# A Nanobody Against a DsrE Family Protein

The target was a DsrE family protein from a Nitrospirota bacterium, and the sequence used may represent one domain of it. The binding site lay across several β-strands and the helices and loops beside them, on a surface that mixed charged and hydrophobic side chains.

Target sequence: MAAYLILISSAPDTKNFNRVFYTAGSLREDKNDVSLFFIQDGVRAAIDSDWPTKRELDKLINSGVKCYALDEDLRLRGFEKSILLSEIIPAGYNELVELMAAEGVSTLGAF

The binder was a nanobody of 122 residues, numbered here sequentially along the chain rather than by an antibody convention.

Starting sequence: QVQLQESGGGLVQAGGSLRLSCAASGTILFGRNSGWYRQAPGKERELVAGITYNRKTNYADSVKGRFTISRDNAKNTVYLQMNSLKPEDTAVYYCAVEKSPYSSNPLELLYWGQGTQVTVSS

Predicted starting complex, target first:
């Protein structure tokens, strides 16, 4: 069992974003711990509940995947006062660094 | 080393209130599910209240409506507000926090506090 932190910078329903469901799903099937951290345009996943593949994210969350969105990128895109999905937790750079620095975690990008 | 320090326990009359605090050190609470457990003499330790990393809560039936769990990630602290206390609530109360911020199985592997005594007299 290993831990994975997946950084997601592409917007919901793009090809790169949607590839995360396969990767995270396969890692969870293998009993690995998985967290998703949305950055850049990926933070739109925290505020938009009607994108077509949202149910795939819900399946991951129900399987135990934890989800975060970078609060600076939410702020830069004007979402600091938006109602966030309760499943996705805003986090700062300090929290991101703490997650990346935790023992036994591999950070994956290119999503 | 990770340490969980409970405080706020004590002696209180039935119908009274107490607020327990659990301050974590040596790790951040962020990303970790946590909970409060209790153990009365001669009984097994039982979950009283749980709170997820994203603040979803669950309660034992015996405390539902009387106890409220909450968390403050900035203060690295978990709280248990206990109202309408009964003599049956007398126990040592333990804070528990997940050992990993990545655990996908909630409350499976835990750090434990040393416990704080709550005694409710009638």
């Amino acid at each position: 069992m290993a831990a994975y932190l997946i950084l997601i910078s592409s917007a919901p329903d793009t090809k790169n974003f949607n590839r995360v469901f396969y990767t995270a799903g396969s890692l969870r099937e293998d009993k690995n711990d998985v967290s998703l951290f949305f950055i850049q345009d990926g933070v739109r996943a925290a505020i938009d509940s009607d994108w077509p593949t949202k149910r795939e994210l819900d399946k991951l969350i129900n399987s135990g995947v934890k989800c975060y969105a970078l609060d600076e990128d939410l702020r830069l895109r004007g979402f600091e006062k938006s109602i966030l999905l309760s499943e996705i937790i805003p986090a700062g750079y300090n929290e991101l660094v703490e997650l990346m620095a935790a023992e036994g975690v591999s950070t994956l990008g290119a999503f | 080393q990770v340490q969980l320090q409970e405080s706020g326990g004590g002696l209180v009359q039935a119908g009274g209130s107490l607020r327990l605090s659990c301050a974590a050190s040596g790790t951040i609470l962020f990303g970790r599910n946590s909970g409060w457990y209790r153990q009365a003499p001669g009984k097994e330790r039982e979950l009283v209240a749980g709170i997820t990393y994203n603040r979803k809560t669950n309660y034992a039936d015996s405390v539902k409506g009387r106890f409220t769990i909450s968390r403050d990630n900035a203060k690295n602290t978990v709280y248990l507000q206990m109202n309408s206390l009964k003599p049956e609530d007398t126990a040592v109360y333990y804070c528990a926090v997940e050992k990993s911020p990545y655990s996908s199985n909630p409350l499976e592997l835990l750090y434990w506090g040393q416990g704080t005594q709550v005694t409710v007299s009638s």

Every structure and outcome below was computed, and none was confirmed by experiment.

In the starting model, all three binding loops reached the target. Phe30 of CDR1 and Tyr53 of CDR2 rested against target Tyr68 and Ile89, while Tyr102 of CDR3 lay among target residues that included Ala3, Leu99 and Val105. Each step mutated the current lead, meaning the best design so far, and was compared with it.

## CDR2 and CDR3 along the strands

The first step evaluated Y53K and P101L together, and the predicted effect on binding was strongly unfavorable. Binder Tyr53 had packed against target Lys66, Tyr68 and Ile89 and hydrogen-bonded to the Cys67 backbone. In CDR3, Pro101 had touched target Leu99 and bonded through its backbone to Lys66. The variant could not be placed reliably on the target. A new positive charge near Lys66 or the loss of proline's rigidity might have been responsible, but the paired mutations could not be judged separately.

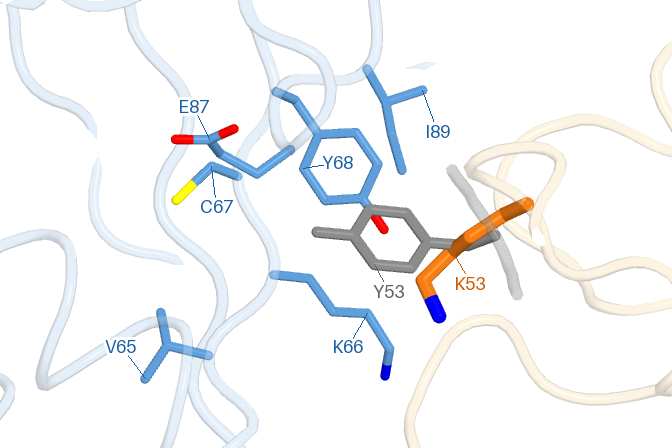
Y53K is shown with the old side chain in gray, the new one in orange and target residues, including Lys66, Tyr68 and Ile89, in blue. The close-ups each come from a single predicted structure, whose polar contacts are dashed; the discussion ignores those that don't recur across predictions.

What S100Y did, in the model, was reduce binding. Ser100 in CDR3 had made no consistent contact with the target, yet with tyrosine there the placement of the binder became uncertain. The contacts offered no explanation, although a large ring may have disturbed the shape of the loop.

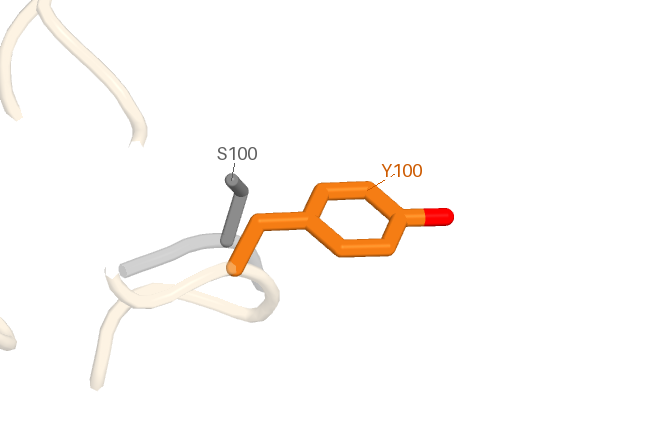
S100Y is shown with no target residue near enough to be drawn.

Predicted binding after E98K, also in CDR3, was on par with that of the current lead. Binder Glu98 had formed a salt bridge with target Lys66, whereas the lysine found no lasting partner. Contacts shifted elsewhere: binder Gly31 lost its bond to Lys66, but Thr27 gained a hydrogen bond to the target's own Glu98, and Phe30 reached target Leu99. These adjustments may have offset the missing bridge. The starting design remained the current lead.

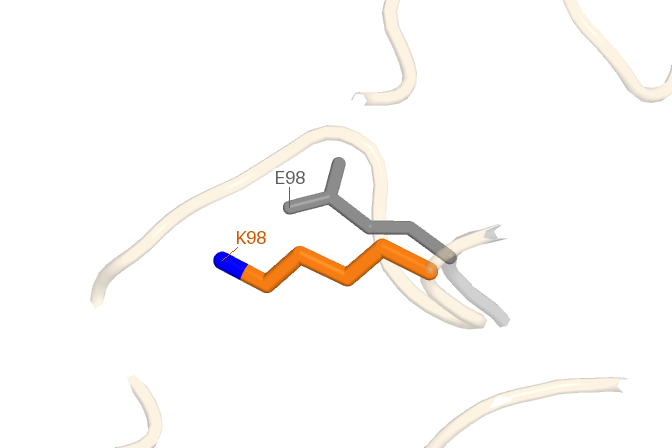
E98K is shown with the old binder laid onto the new pose and no target residue close enough to be drawn.

Carrying S103I, the binder was improved in predicted binding. Ser103 in CDR3 had only grazed target Asp33 and Lys66, but isoleucine packed against Arg28, Asp33 and Gly64. Even charged residues offer nonpolar carbon surface, which a branched side chain can cover.

Nearby, binder Ser100 and Pro101 gained hydrogen bonds from their backbones to target Lys66 and Tyr68, respectively, and Tyr102 paired backbone to backbone with Lys66. Binder Ile28, Tyr53 and Asn54 gave up some packing, but the isoleucine appeared to seat CDR3 more firmly. This variant became the current lead.

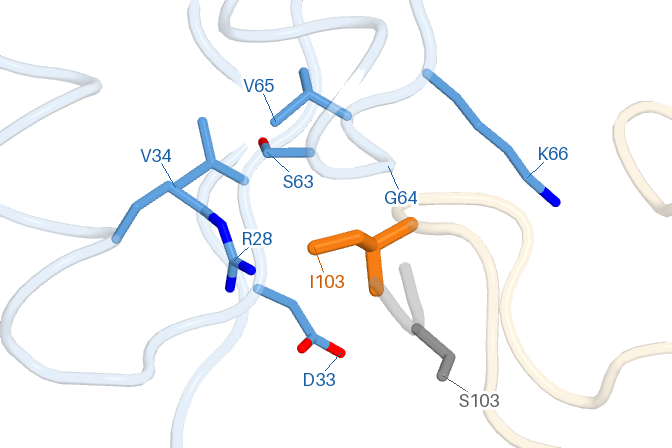
S103I is shown beside target residues including Arg28, Asp33, Gly64 and Val65.

## CDR1 beside target Tyr68

When G31N was evaluated, the prediction was favorable. Gly31, having no side chain, had offered only a backbone hydrogen bond to target Lys66. Asparagine preserved that bond, added one to Tyr68 and packed against Tyr68 and Ile89. Its short amide seemed well suited to a tyrosine, which presents both a ring and a hydroxyl group. Binder Phe30 let go of target Tyr68 and Ala91, while Tyr53 gained contact with Glu87 and Ile103 with Val65. G31N joined S103I in the current lead.

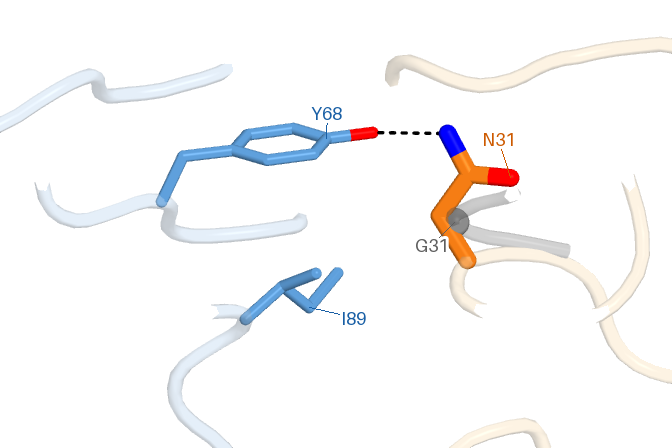
G31N is shown next to target Tyr68 and Ile89.

The computed effect of R32N was to reduce binding sharply. Binder Arg32 had made only glancing contact with target Lys66, yet its replacement left no dependable model of the complex. So slight a contact did not explain the loss; the arginine may have supported the binder's own loops.

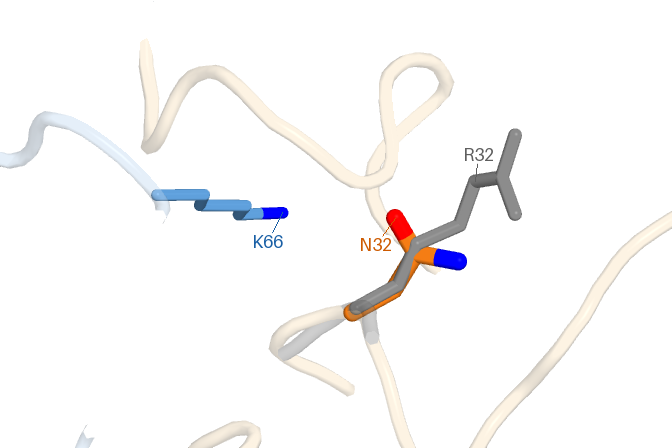
R32N is shown near target Lys66, with the variant laid onto the earlier design's pose.

Modelled binding after N31H was far worse than that of the current lead. Histidine retained the backbone bond to target Lys66 and still touched Tyr68, but it lost asparagine's hydrogen bond to Tyr68 and the packing against Ile89. The bulkier ring probably could not put its polar atoms where the amide had been.

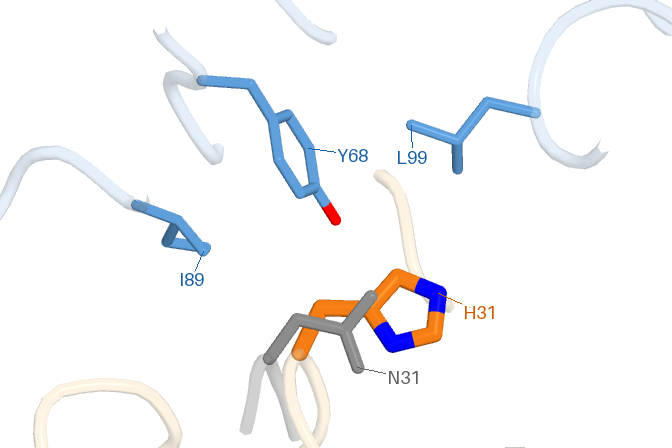
N31H is shown with target Tyr68, Ile89 and Leu99.

With N31Q, the binder was severely impaired in predicted binding. Glutamine carries the same amide as asparagine on a chain one carbon longer, yet the model no longer settled on a trustworthy arrangement. The fit against target Tyr68 and Ile89 therefore seemed to depend on length as well as chemistry. Asn31 was retained.

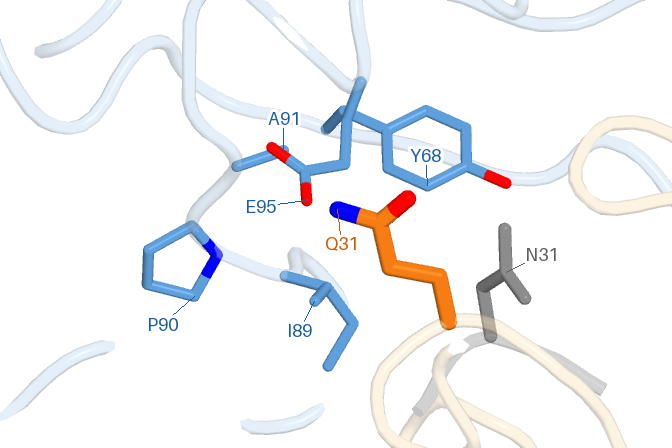
N31Q is shown among target residues including Tyr68, Ile89 and Glu95.

## The ring positions and tip of CDR2 and CDR3

Y53F was assessed next, and its predicted effect was neutral. In the current lead, binder Tyr53 packed against target Glu87 and Ile89 and hydrogen-bonded to the Glu87 backbone. Phenylalanine, lacking the hydroxyl, lost the bond but kept the packing. This suggested that the ring supplied most of the residue's value. With no gain to carry forward, tyrosine stayed.

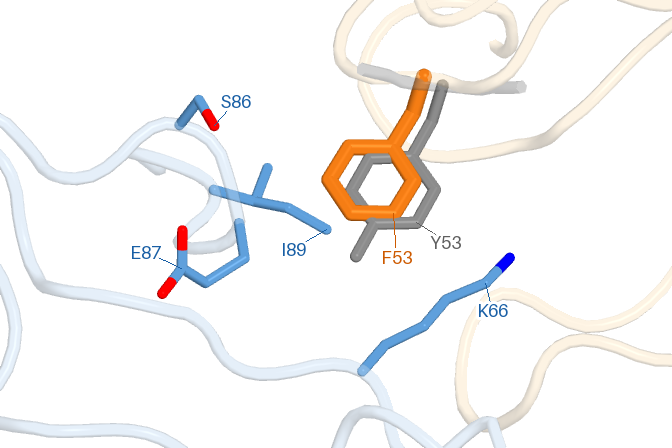
Y53F is shown with target Lys66, Ser86, Glu87 and Ile89.

What Y102I and I103L did together was greatly weaken predicted binding. Isoleucine at binder position 102 still touched target Ala3, Leu99 and Val105, and also met Asp33. However, it lost tyrosine's contact with Ser35, the hydrogen bond to the Leu99 backbone and the backbone pairing with Lys66. Leucine at 103 lay against Ala3 and Asp33, away from Arg28, Gly64 and Val65. Hydrophobicity alone was apparently insufficient at the CDR3 tip, though neither mutation could be blamed individually.

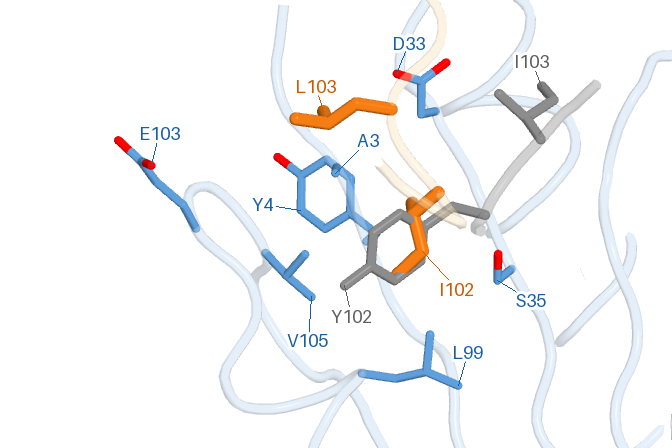
Y102I and I103L are shown with target residues including Ala3, Asp33, Ser35, Leu99 and Val105.

Binding after S100H was predicted to fall far below that of the current lead. Binder Ser100 by now bonded through its backbone to target Lys66, and the histidine variant had no well-defined position on the target. Since tyrosine had also fared poorly here, the loop probably had little room for a ring.

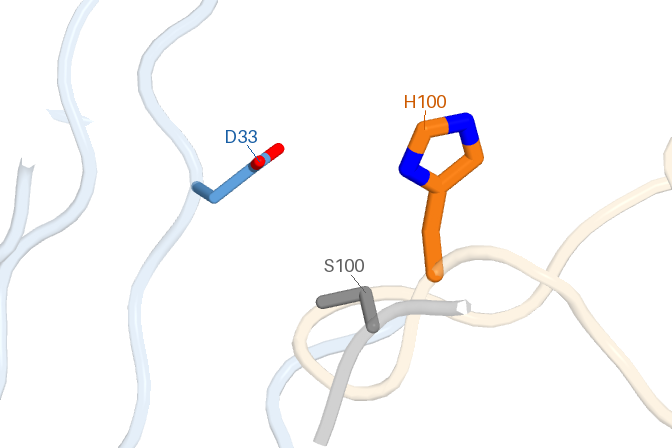
S100H is shown with target Asp33.

## The flanks of CDR1 and CDR3

Carrying I28T in CDR1 and L107F in CDR3, the binder was improved in computed binding. Neither position held a persistent contact with the target, before or after mutation. Elsewhere, binder Asn54 gained packing against target Glu87, and Ser104 lost packing against Gly64. These small shifts did not account for the gain, which may have arisen within the loops and could not be assigned to either mutation. Both entered the current lead.

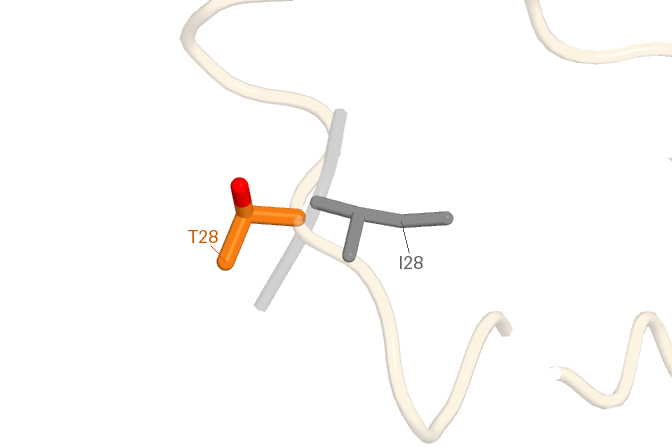
I28T is shown with no target residue within drawing range.

On evaluation, N31F gave a strongly unfavorable prediction. Phenylalanine kept the backbone bond to target Lys66 and packed against Tyr68, Glu95, Glu98 and Leu99, but lost the Tyr68 hydrogen bond and the Ile89 contact. Binder Thr28 gained a bond to target Glu98 and Phe30 reached Ala91, while Tyr53 and Asn54 stopped packing against Glu87. The ring seemed to draw the binder toward the helix at the expense of CDR2. Like histidine and glutamine, it was probably too large for asparagine's place.

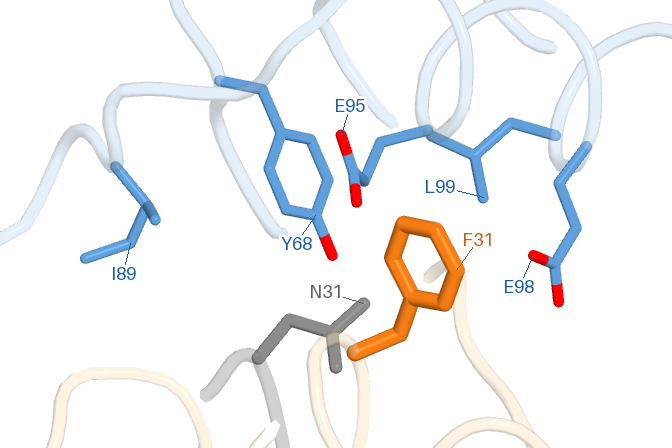
N31F is shown with target Tyr68, Ile89, Glu95, Glu98 and Leu99.

N105R, in the model, left binding essentially as it was. Asn105 in CDR3 had not engaged the target consistently. Arginine formed a salt bridge with target Asp33 but also approached the positively charged Arg28, so attraction and repulsion may have cancelled. The mutation was not kept.

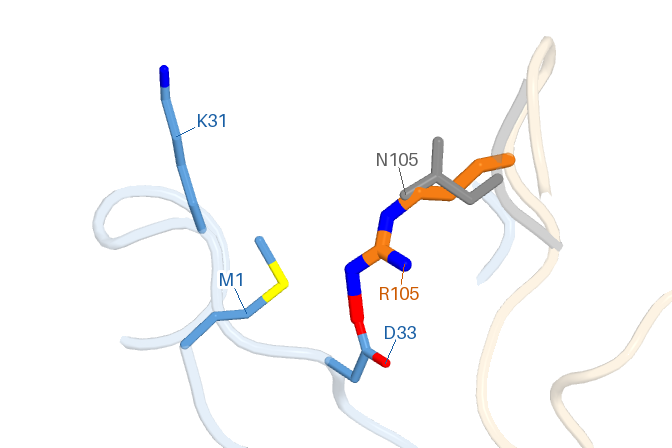
N105R is shown near target Met1, Lys31 and Asp33.

Predicted binding after E98L was much worse than that of the current lead. Leucine could not reproduce the salt bridge from binder Glu98 to target Lys66, and no reliable complex emerged. The lost bridge was an incomplete explanation, because lysine had been tolerated here in the starting design. The position may need a long, polar side chain, or the bridge may have become more important in the evolved interface.

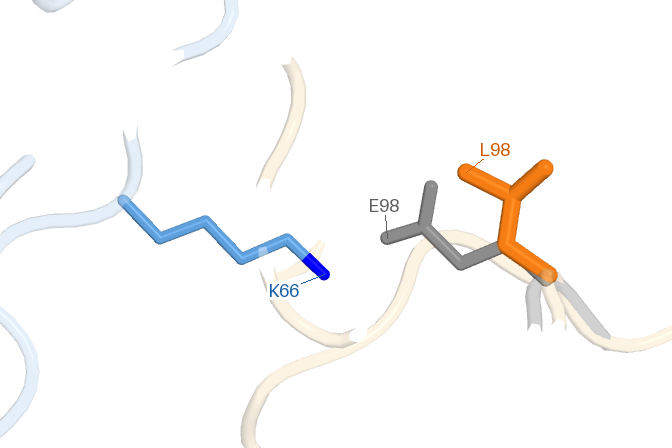
E98L is shown near target Lys66, with the variant laid onto the earlier design's pose.

With I103S, which restored the original residue, the binder was heavily impaired in predicted binding. Serine was too small to replace isoleucine's packing against target Arg28, Asp33, Gly64 and Val65, and the binder's placement became uncertain. The reversal supported the inference that Ile103 anchored CDR3, even with the other retained mutations present.

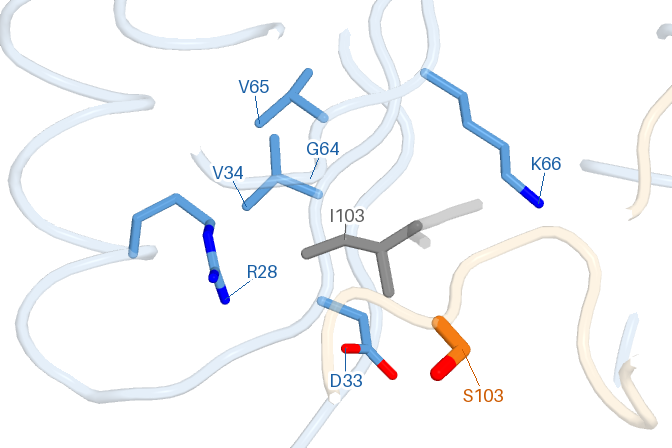
I103S is shown beside target residues including Arg28, Asp33, Gly64 and Val65.

## What the target wants from a binder

The best design carried I28T, G31N, S103I and L107F. Its predicted binding was far better than that of the starting nanobody, and its interface was modelled with confidence.

Final sequence: QVQLQESGGGLVQAGGSLRLSCAASGTTLFNRNSGWYRQAPGKERELVAGITYNRKTNYADSVKGRFTISRDNAKNTVYLQMNSLKPEDTAVYYCAVEKSPYISNPFELLYWGQGTQVTVSS

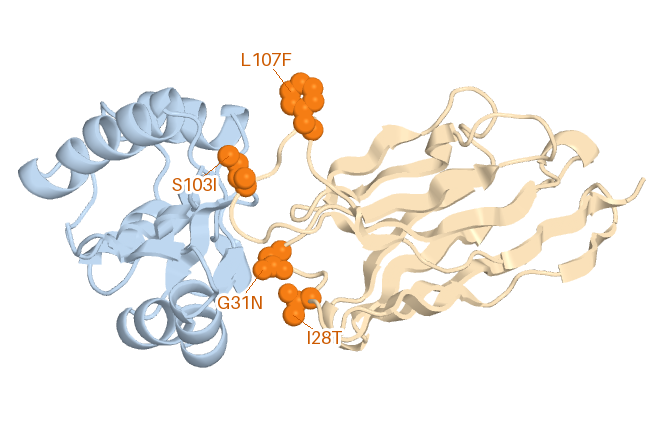
The final complex is shown with the target in pale blue, the binder in pale orange and the side chains that differ from the start as orange spheres.

The predictions favored a CDR3 whose backbone bonded to target Gly64, Lys66 and Tyr68. At binder position 103 they favored the branched, hydrophobic isoleucine, covering the surface from target Arg28 to Val65. Beside it, Tyr102 filled the patch around target Ala3, Leu99 and Val105, and Pro101 rested on Leu99, although neither was mutated alone.

At binder position 31, the preferred side chain was the short amide of asparagine, able to bond to target Tyr68 while touching Ile89. At 53, tyrosine and phenylalanine served about equally against target Glu87 and Ile89. Glutamate at 98 suited target Lys66, while Thr28 and Phe107 were favored as a pair without directly engaging the target.

The predictions argued against side chains larger than asparagine at binder position 31, rings at 100, leucine at 98, serine at 103 and asparagine in place of Arg32. Arginine at 105, where target Asp33 lay close to Arg28, brought no expected benefit.